# Designing an antibody Fv against a bacterial transcriptional regulator

The target is a transcriptional regulator from Pseudomonadota, possibly a single domain of it. The site combines an acidic loop, strands bearing arginines, and neighbouring helices.

Target sequence: MSLNNVYQKAEETAAYLTVLANAKRIEIVCLLEDSEFSVGALADKVHLSQSALSQHLAKLRSQGLVATRRDGQTIYYRLACPLATRLLTMMQDDEQQLTH

Starting design: VH: QVQLQQSDAELVKPGASVKISCKASGYTFDNPEIHWVKQKPEQGLEWIGYIGIEIGNTKYNEKFKGKATLTADKSSSTAYMQLNSLTSEDSAVYFCKMGRRGYWGQGTTLTVSS VL: DIVMTQSQKFMSTSLGNRVSVTCKASQNVNGWVAWFQQKPGQSPKTLIYSLNIRFSGVPDRFTGSGSGTDFTLTINNVQSEDLAEYFCQQSYSYPLTFGGGTKLEIK

Structure prediction before any mutation:
Amino acid sequence: MSLNNVYQKAEETAAYLTVLANAKRIEIVCLLEDSEFSVGALADKVHLSQSALSQHLAKLRSQGLVATRRDGQTIYYRLACPLATRLLTMMQDDEQQLTH
Amino acid sequence: QVQLQQSDAELVKPGASVKISCKASGYTFDNPEIHWVKQKPEQGLEWIGYIGIEIGNTKYNEKFKGKATLTADKSSSTAYMQLNSLTSEDSAVYFCKMGRRGYWGQGTTLTVSS
Amino acid sequence: DIVMTQSQKFMSTSLGNRVSVTCKASQNVNGWVAWFQQKPGQSPKTLIYSLNIRFSGVPDRFTGSGSGTDFTLTINNVQSEDLAEYFCQQSYSYPLTFGGGTKLEIK
């Protein structure tokens, strides 16, 4: 067993968890779980200005948690990492309900 | 629990149009994506596109642009797929599916026969 | 378009055995793989989504795994009700694409 391998995976995991340790970023990830959204639609859904949303999206992008798709002049955000879905599903162990 | 109820089987003549419905219930998603899938015997499953019921946003497989038109009625939580200029190649079972998790409708059989 | 290839169209097994249904993507799909079960005369049902998350009500004898371009649906302790066709799908890139299917027979 290699302790260096365990520590390297732990640091990567902690980086993902640090980015997810924010109520608005969790809300954004939940919305993106089964749907993609334009920036404007996402800002409306999470009740943020587009400027505030962009800061959250940048943090999520920096860890590969979200990605973009261009369709004409519209940019859509989607969930890029299935690990986020797995973590959120585990945290809903009381009722195993679908996220909104 | 999420349920998707599709409209009944259709028998139509070539050149006609048909509109297949998919009524969604029991979901808690803010903008559920209803995806449409074509299944022909021997050719497997093909993704046609999706529509988000609440916002009306769409994405089409380029293969089906011009053939399929996706619409939705937010008040009844119903997605629709219209297929135009029907030929025998359009004879298939058409499914609706909600989201990436994939709650599936029961399917609608379309038969295009002269 | 991303091609999803299920190289085995048919597989046979016996009750209680373990089977592995494989699926290969033509490029990296970042773990955005789902598995569907379709029994004769029925609509597909979701078994696995997002690589390895079991859909609600799916027995734990169904597991998903894989990385990069190679993905596997494993069925442990095969039951008679597992007679079905199994499809993989990627949802990483549009258009969404399905594998050609693998029909599981039970002797």
């Amino acid at each position: 067993m290699s302790l260096n391998n365990v520590y390297q995976k732990a640091e990567e995991t902690a980086a993902y968890l640090t980015v997810l340790a924010n109520a608005k970023r969790i809300e954004i990830v939940c919305l993106l779980e089964d749907s993609e959204f334009s920036v404007g639609a996402l800002a409306d859904k999470v009740h943020l200005s587009q400027s505030a949303l962009s800061q959250h999206l940048a943090k999520l992008r920096s860890q590969g948690l979200v990605a973009t798709r261009r369709d004409g002049q519209t940019i859509y955000y989607r969930l890029a990492c299935p690990l986020a879905t797995r973590l959120l599903t585990m945290m809903q162990d009381d009722e195993q309900q679908l996220t909104h | 629990q999420v349920q998707l109820q599709q409209s009944d089987a259709e028998l139509v003549k070539p050149g006609a149009s048909v509109k297949i419905s998919c009524k969604a219930s029991g979901y808690t998603f803010d903008n559920p994506e209803i995806h449409w899938v074509k299944q022909k015997p021997e050719q497997g499953l093909e993704w046609i596109g999706y529509i988000g019921i609440e916002i009306g946003n769409t994405k089409y497989n380029e293969k089906f642009k011009g053939k399929a038109t996706l619409t939705a009625d937010k008040s009844s939580s119903t997605a629709y797929m219209q297929l135009n200029s029907l030929t025998s190649e359009d004879s298939a079972v058409y499914f609706c599916k909600m989201g990436r998790r994939g709650y599936w409708g029961q399917g609608t059989t379309l038969t295009v026969s002269s | 378009d991303i091609v999803m290839t299920q190289s085995q169209k048919f597989m046979s097994t016996s009750l209680g055995n373990r089977v592995s249904v494989t699926c290969k993507a033509s490029q990296n799909v970042n773990g955005w793989v789902a598995w569907f079960q379709q029994k004769p005369g029925q609509s597909p049902k979701t078994l696995i989504y997002s690589l390895n998350i079991r859909f609600s009500g799916v027995p734990d004898r169904f597991t998903g795994s894989g990385s990069g371009t190679d993905f596997t649906l494993t069925i442990n302790n095969v039951q008679s009700e597992d007679l079905a066709e199994y499809f993989c799908q990627q949802s990483y890139s549009y258009p969404l694409t399905f594998g050609g299917g693998t029909k599981l027979e039970i002797k």

All structures and binding outcomes here are computed predictions, not experimental measurements. The prefixes H: and L: mark the antibody's heavy and light chains, and unprefixed residues belong to the target. Numbering is sequential along each chain. Each variant is built on, and compared with, the best design so far.

## Around CDR-H1 and CDR-L1

Problem: How does H:Pro32Gly + H:Asn57Thr, in CDR-H1 and CDR-H2, fare?

Solution: It scores far below the start, with no reliable binding pose. H:Pro32 only grazes Ser35, and H:Asn57 only grazes Glu36 and Tyr76, so contacts explain little. Trading rigid proline for glycine may loosen the loop.

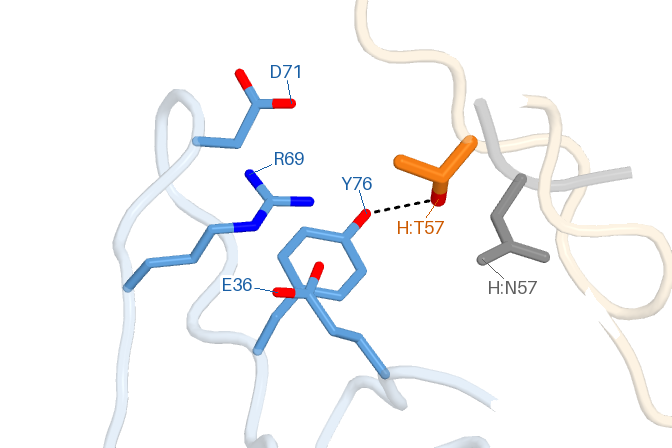
H:Asn57Thr near Glu36, Arg69 and Tyr76, with the old side chain gray, the new one orange and target residues blue. Here and below, any dashes link polar atoms that lie close in one sampled model; the text goes by what most predictions agree on, which may be fewer bonds.

Problem: What does H:Asp30Glu + H:Glu33Ala do in CDR-H1?

Solution: This is a large predicted loss, and no dependable pose emerges. Originally, H:Asp30 rests against Leu31 and Lys45, while H:Glu33 contacts Ser35 and hydrogen-bonds to the Glu36 backbone. Alanine's side chain cannot make that bond, though the longer acid at H:30 may share the blame.

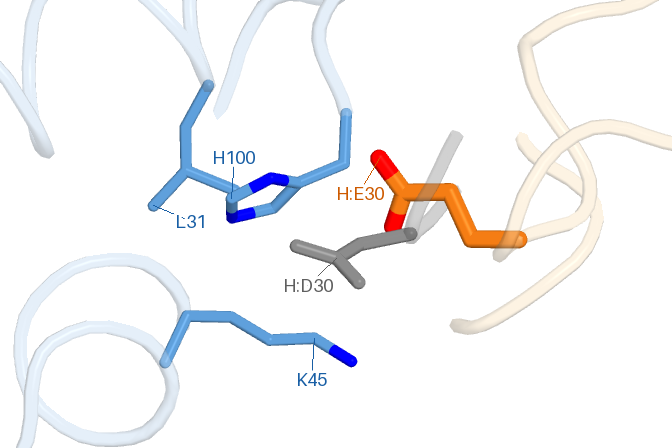
H:Asp30Glu overlaid on the earlier design's pose, near Leu31 and Lys45.

Problem: What follows from L:Gly31Arg + L:Tyr49Pro, in CDR-L1 and the framework?

Solution: The pair is expected to hurt badly, leaving the placement uncertain. L:Gly31 just reaches Pro82, and L:Tyr49 brushes Thr85 and Thr89. Arginine may crowd the interface, or proline may distort the framework.

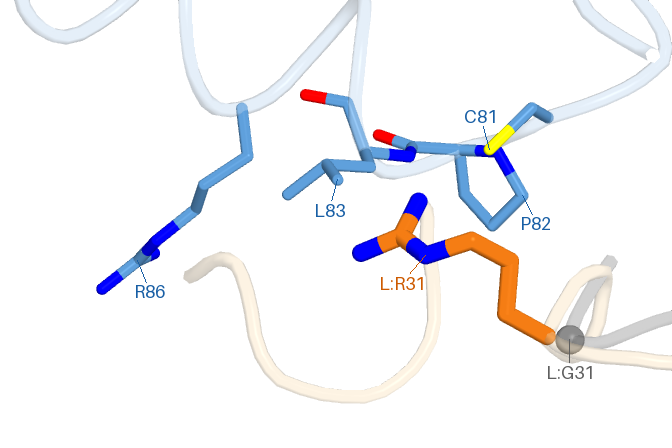
L:Gly31Arg overlaid on the earlier design's pose, near Pro82 and Arg86.

Problem: How does H:Phe29Ala + H:Glu33Lys, both in CDR-H1, compare?

Solution: It is expected to be a much weaker binder, without a credible pose. Alanine removes the ring lying against Asp34 and Leu98. H:Glu33 sits close to the like-charged Glu36, so lysine looks attractive, but it cannot accept a backbone hydrogen bond as glutamate can.

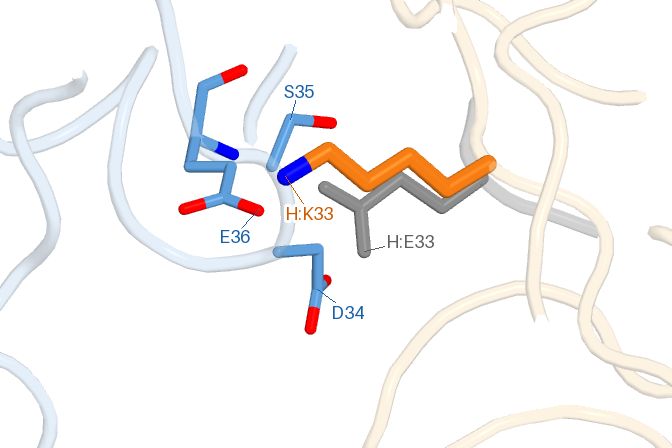
H:Glu33Lys overlaid on the earlier design's pose, beside Asp34, Ser35 and Glu36.

## The light-chain loops and CDR-H1

Problem: What is the effect of L:Ile53Val + L:Tyr94Phe, in CDR-L2 and CDR-L3?

Solution: It scores about level with the start and is not kept. The contact at L:53 moves from Thr85 to Arg86 and Thr89, while L:Ser50 picks up Thr85 and a backbone hydrogen bond to Arg86. L:Phe94 stays against Arg69 but loses tyrosine's hydrogen bond and packing with Glu36. These changes may cancel.

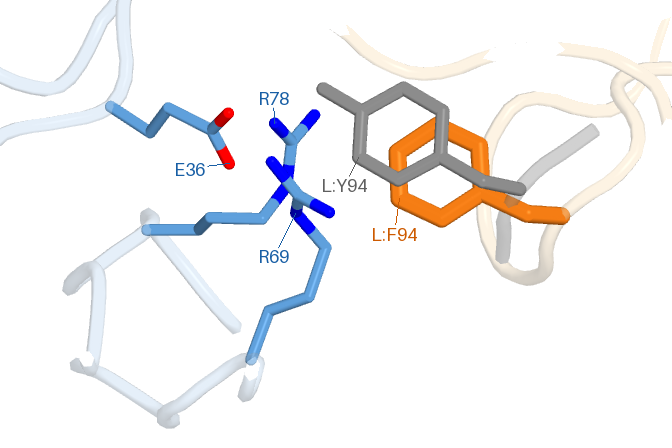
L:Tyr94Phe with Glu36, Arg69 and Arg78.

Problem: How does H:Glu33His + L:Tyr92Gln, in CDR-H1 and CDR-L3, perform?

Solution: It is expected to reduce affinity sharply, and the pose becomes unreliable. Histidine may not reproduce glutamate's bond to the Glu36 backbone, and glutamine lacks the flat ring that L:Tyr92 lays against Arg78.

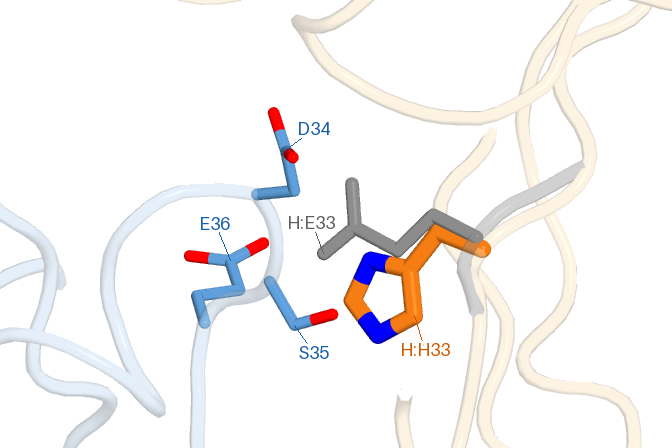
H:Glu33His overlaid on the earlier design's pose, beside Asp34, Ser35 and Glu36.

Problem: What happens with L:Gly31Leu + L:Tyr94Asn, in CDR-L1 and CDR-L3?

Solution: The result is a large predicted loss, with no convincing placement. Leucine adds bulk near Pro82, and asparagine removes the ring that contacts Glu36 and Arg69. Since phenylalanine was tolerated at L:94, that ring may matter more than its hydroxyl.

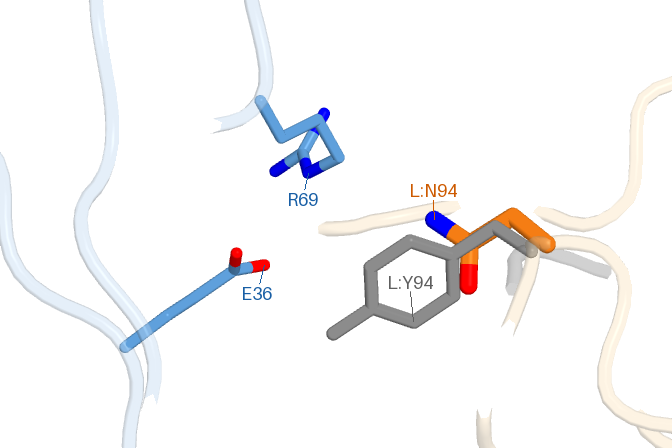
L:Tyr94Asn overlaid on the earlier design's pose, near Glu36 and Arg69.

Problem: Where does H:Glu33Met + L:Ile53Ser, in CDR-H1 and CDR-L2, land?

Solution: It scores far below the start and yields no trustworthy pose. Methionine is a poor hydrogen-bond partner for the Glu36 backbone, and serine offers Thr85 little nonpolar surface. Every replacement of H:Glu33 has fared badly, although always alongside another substitution.

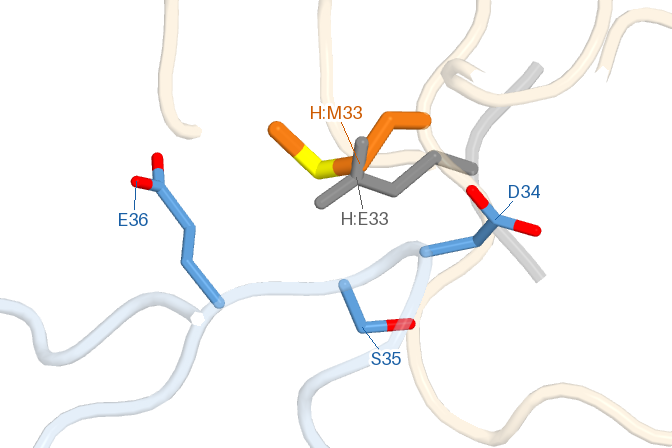
H:Glu33Met beside Asp34, Ser35 and Glu36.

## Facing the acidic loop and the helices

Problem: What does H:Phe29Lys + L:Tyr49Arg, in CDR-H1 and the light framework, do?

Solution: It is expected to enhance affinity and becomes the best design so far. H:Lys29 trades packing on Asp34 and Leu98 for a salt bridge to Asp34. L:Arg49 turns a glancing contact into a salt bridge with Glu33 and a hydrogen bond to Thr89. Long, positive side chains appear to suit this acidic patch, though the credit cannot be divided.

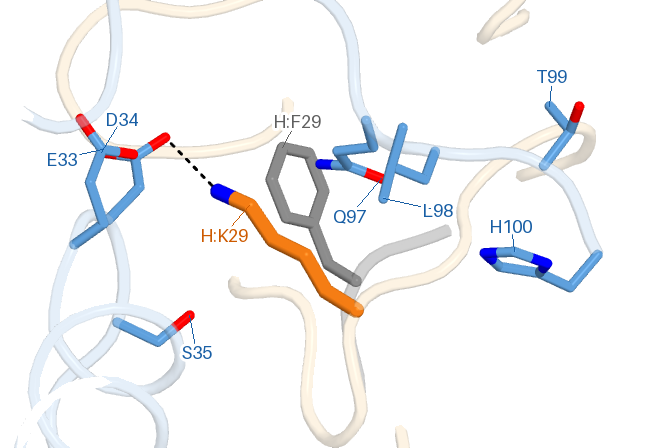
H:Phe29Lys near Glu33, Asp34 and Leu98.

Problem: How does H:Ile55Val + H:Tyr103Phe, in CDR-H2 and CDR-H3, fare?

Solution: These substitutions are expected to hurt and are dropped. The shorter valine loses contact with Phe37. Phenylalanine, lacking a hydroxyl, loses tyrosine's hydrogen bond and packing with Gln96. H:Arg100 also stops packing against Asp34.

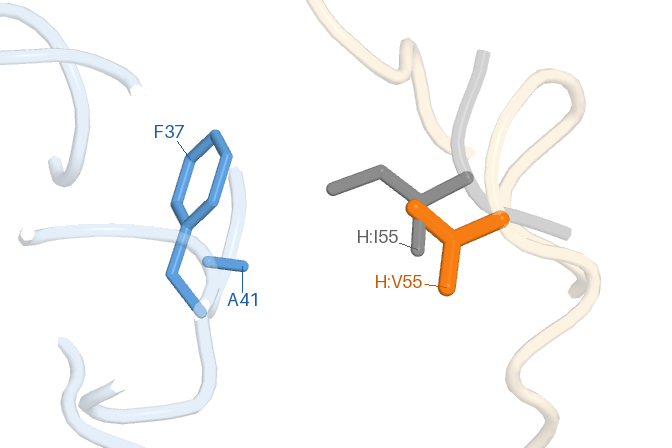
H:Ile55Val with Phe37 and Ala41.

Problem: What comes of H:Arg100Met + L:Ser56Phe, in CDR-H3 and CDR-L2?

Solution: A large predicted loss follows, and the pose is no longer dependable. H:Arg100 lies against Asp34 and bonds to it through the backbone, while L:Ser56 only skims Asp94. Removing a positive charge beside the acidic loop could be costly, as could the added ring.

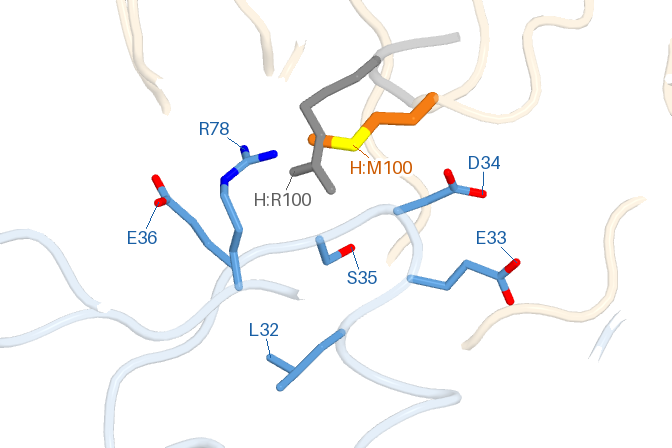
H:Arg100Met near Asp34, Glu36 and Arg78.

## CDR-H2, CDR-L2 and their neighbours

Problem: How does L:Ile53Leu + L:Tyr94Phe, in CDR-L2 and CDR-L3, compare?

Solution: It scores above the best design so far and replaces it. Leucine keeps isoleucine's contacts with Thr85 and Arg86. Phenylalanine still lies against Glu36 and Arg69, without the hydrogen bond. H:Arg100 exchanges packing on Asp34 for a salt bridge to Glu36, and H:Lys29 switches its bridge from Asp34 to Glu33. L:Tyr94Phe earlier appeared in a neutral pair, so the benefit may depend on leucine or the changed background.

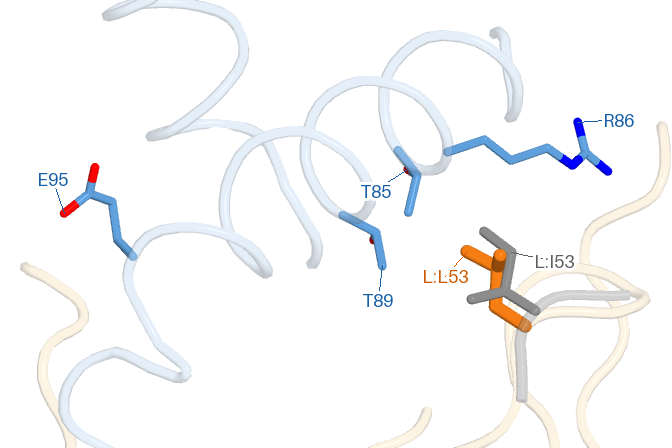
L:Ile53Leu with Thr85, Arg86 and Thr89.

Problem: What is the effect of H:Ile55Leu + L:Leu96Trp, in CDR-H2 and CDR-L3?

Solution: This predicted gain is carried forward. H:Leu55 stays against Phe37, and tryptophan just reaches Arg78 from a position that had no stable contact. H:Glu33 now forms a salt bridge with Arg78, while H:Arg100 packs against Arg78 and hydrogen-bonds to the Leu79 backbone. That rearrangement may outweigh H:Arg100 losing its bonds to Asp34 and Glu36, and H:Arg101 its bridge to Glu33.

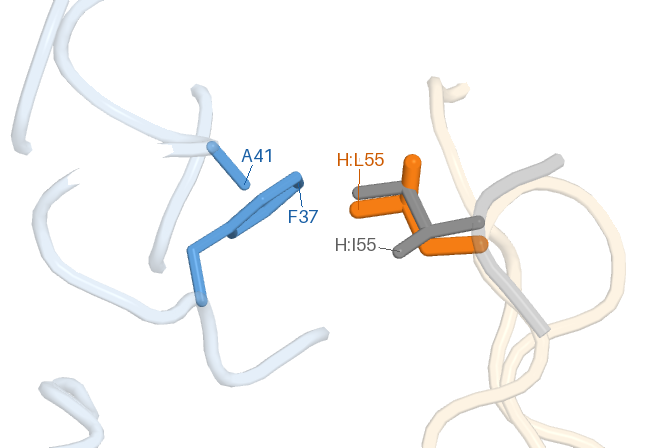
H:Ile55Leu with Phe37 and Ala41.

Problem: What does H:Asn57Gly + H:Tyr103Asp, in CDR-H2 and CDR-H3, bring?

Solution: It is expected to reduce affinity greatly and is discarded. Asparagine's packing on Tyr76 dwindles to a graze. Neither residue at H:103 holds a contact here, so any effect there is probably indirect. H:Glu33 and H:Arg100 both lose hold of Arg78, apparently outweighing new contacts from H:Tyr50 to Arg69 and L:Leu53 to Arg86.

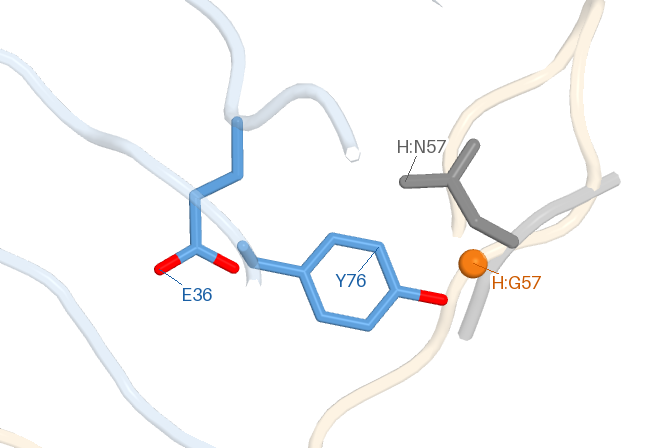
H:Asn57Gly with Glu36 and Tyr76.

Problem: How does H:Tyr50Phe + L:Phe55His, in CDR-H2 and CDR-L2, perform?

Solution: It is expected to be a stronger binder and is adopted. H:Phe50 keeps its ring against Glu36 but gives up the hydrogen bond, and L:55 has no lasting contact before or after. Any benefit may arise nearby: H:Asp30 meets Phe37, H:Asn31 bonds to the Glu36 backbone, and H:Leu55 reaches Ala41. Meanwhile H:Arg100 loses its packing on Arg78, and L:Asn52 its hydrogen bond to Arg86.

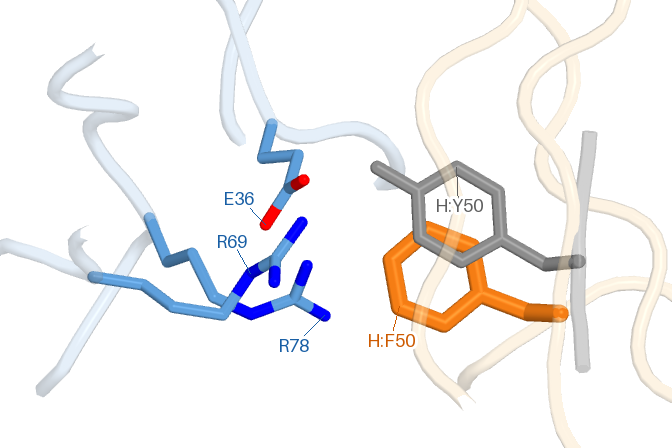
H:Tyr50Phe with Glu36, Arg69 and Arg78.

Problem: What follows from L:Leu51Gly + L:Ser93Asp, in CDR-L2 and CDR-L3?

Solution: Predicted binding is essentially unchanged, and the pair is not kept. Leucine and glycine alike only graze Arg86, and neither residue at L:93 engages the target. L:Asn52 regains its hydrogen bond to Arg86, without evident benefit.

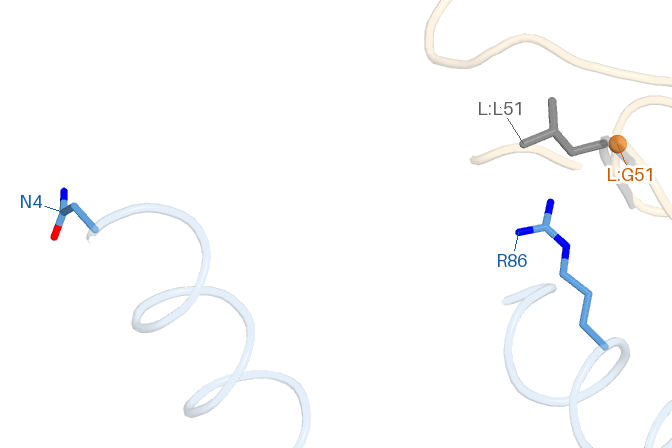
L:Leu51Gly with Asn4 and Arg86.

## What this target wants

The best design overall carries H:Phe29Lys + H:Tyr50Phe + H:Ile55Leu + L:Tyr49Arg + L:Ile53Leu + L:Phe55His + L:Tyr94Phe + L:Leu96Trp. It scores far above the start, and its interface is predicted with confidence.

Final design: VH: QVQLQQSDAELVKPGASVKISCKASGYTKDNPEIHWVKQKPEQGLEWIGFIGIELGNTKYNEKFKGKATLTADKSSSTAYMQLNSLTSEDSAVYFCKMGRRGYWGQGTTLTVSS VL: DIVMTQSQKFMSTSLGNRVSVTCKASQNVNGWVAWFQQKPGQSPKTLIRSLNLRHSGVPDRFTGSGSGTDFTLTINNVQSEDLAEYFCQQSYSFPWTFGGGTKLEIK

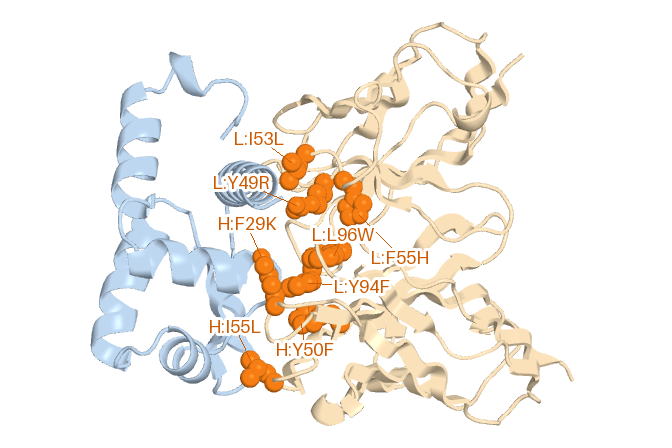
The whole final complex, with the target pale blue, the binder pale orange and side chains that differ from the start as orange spheres.

The predictions favor positive side chains facing Glu33 and Asp34, supplied by H:Lys29 and H:Arg101. L:Arg49 arrived with a predicted gain, but its contacts do not persist in the final model. Acids suit the basic residues: H:Asp30 and H:Glu54 pair with Lys45, and H:Glu33 pairs with Arg78 while bonding to the Glu36 backbone. H:Asn31, H:Asn57 and H:Arg100 add hydrogen bonds to the acidic loop or the Leu79 backbone.

They also favor leucine at H:55 against Phe37 and Ala41, and at L:53 against the helix bearing Thr89. Aromatic rings suit H:50 and L:94, where hydroxyls appear dispensable. L:Trp32, never varied, covers Leu79 through Pro82.

The predictions argue against replacing H:Pro32, H:Glu33 or H:Arg100, shrinking H:55 or H:57, enlarging L:Gly31, and putting proline at L:49. Each of these cautions rests on paired substitutions, so individual blame remains an inference.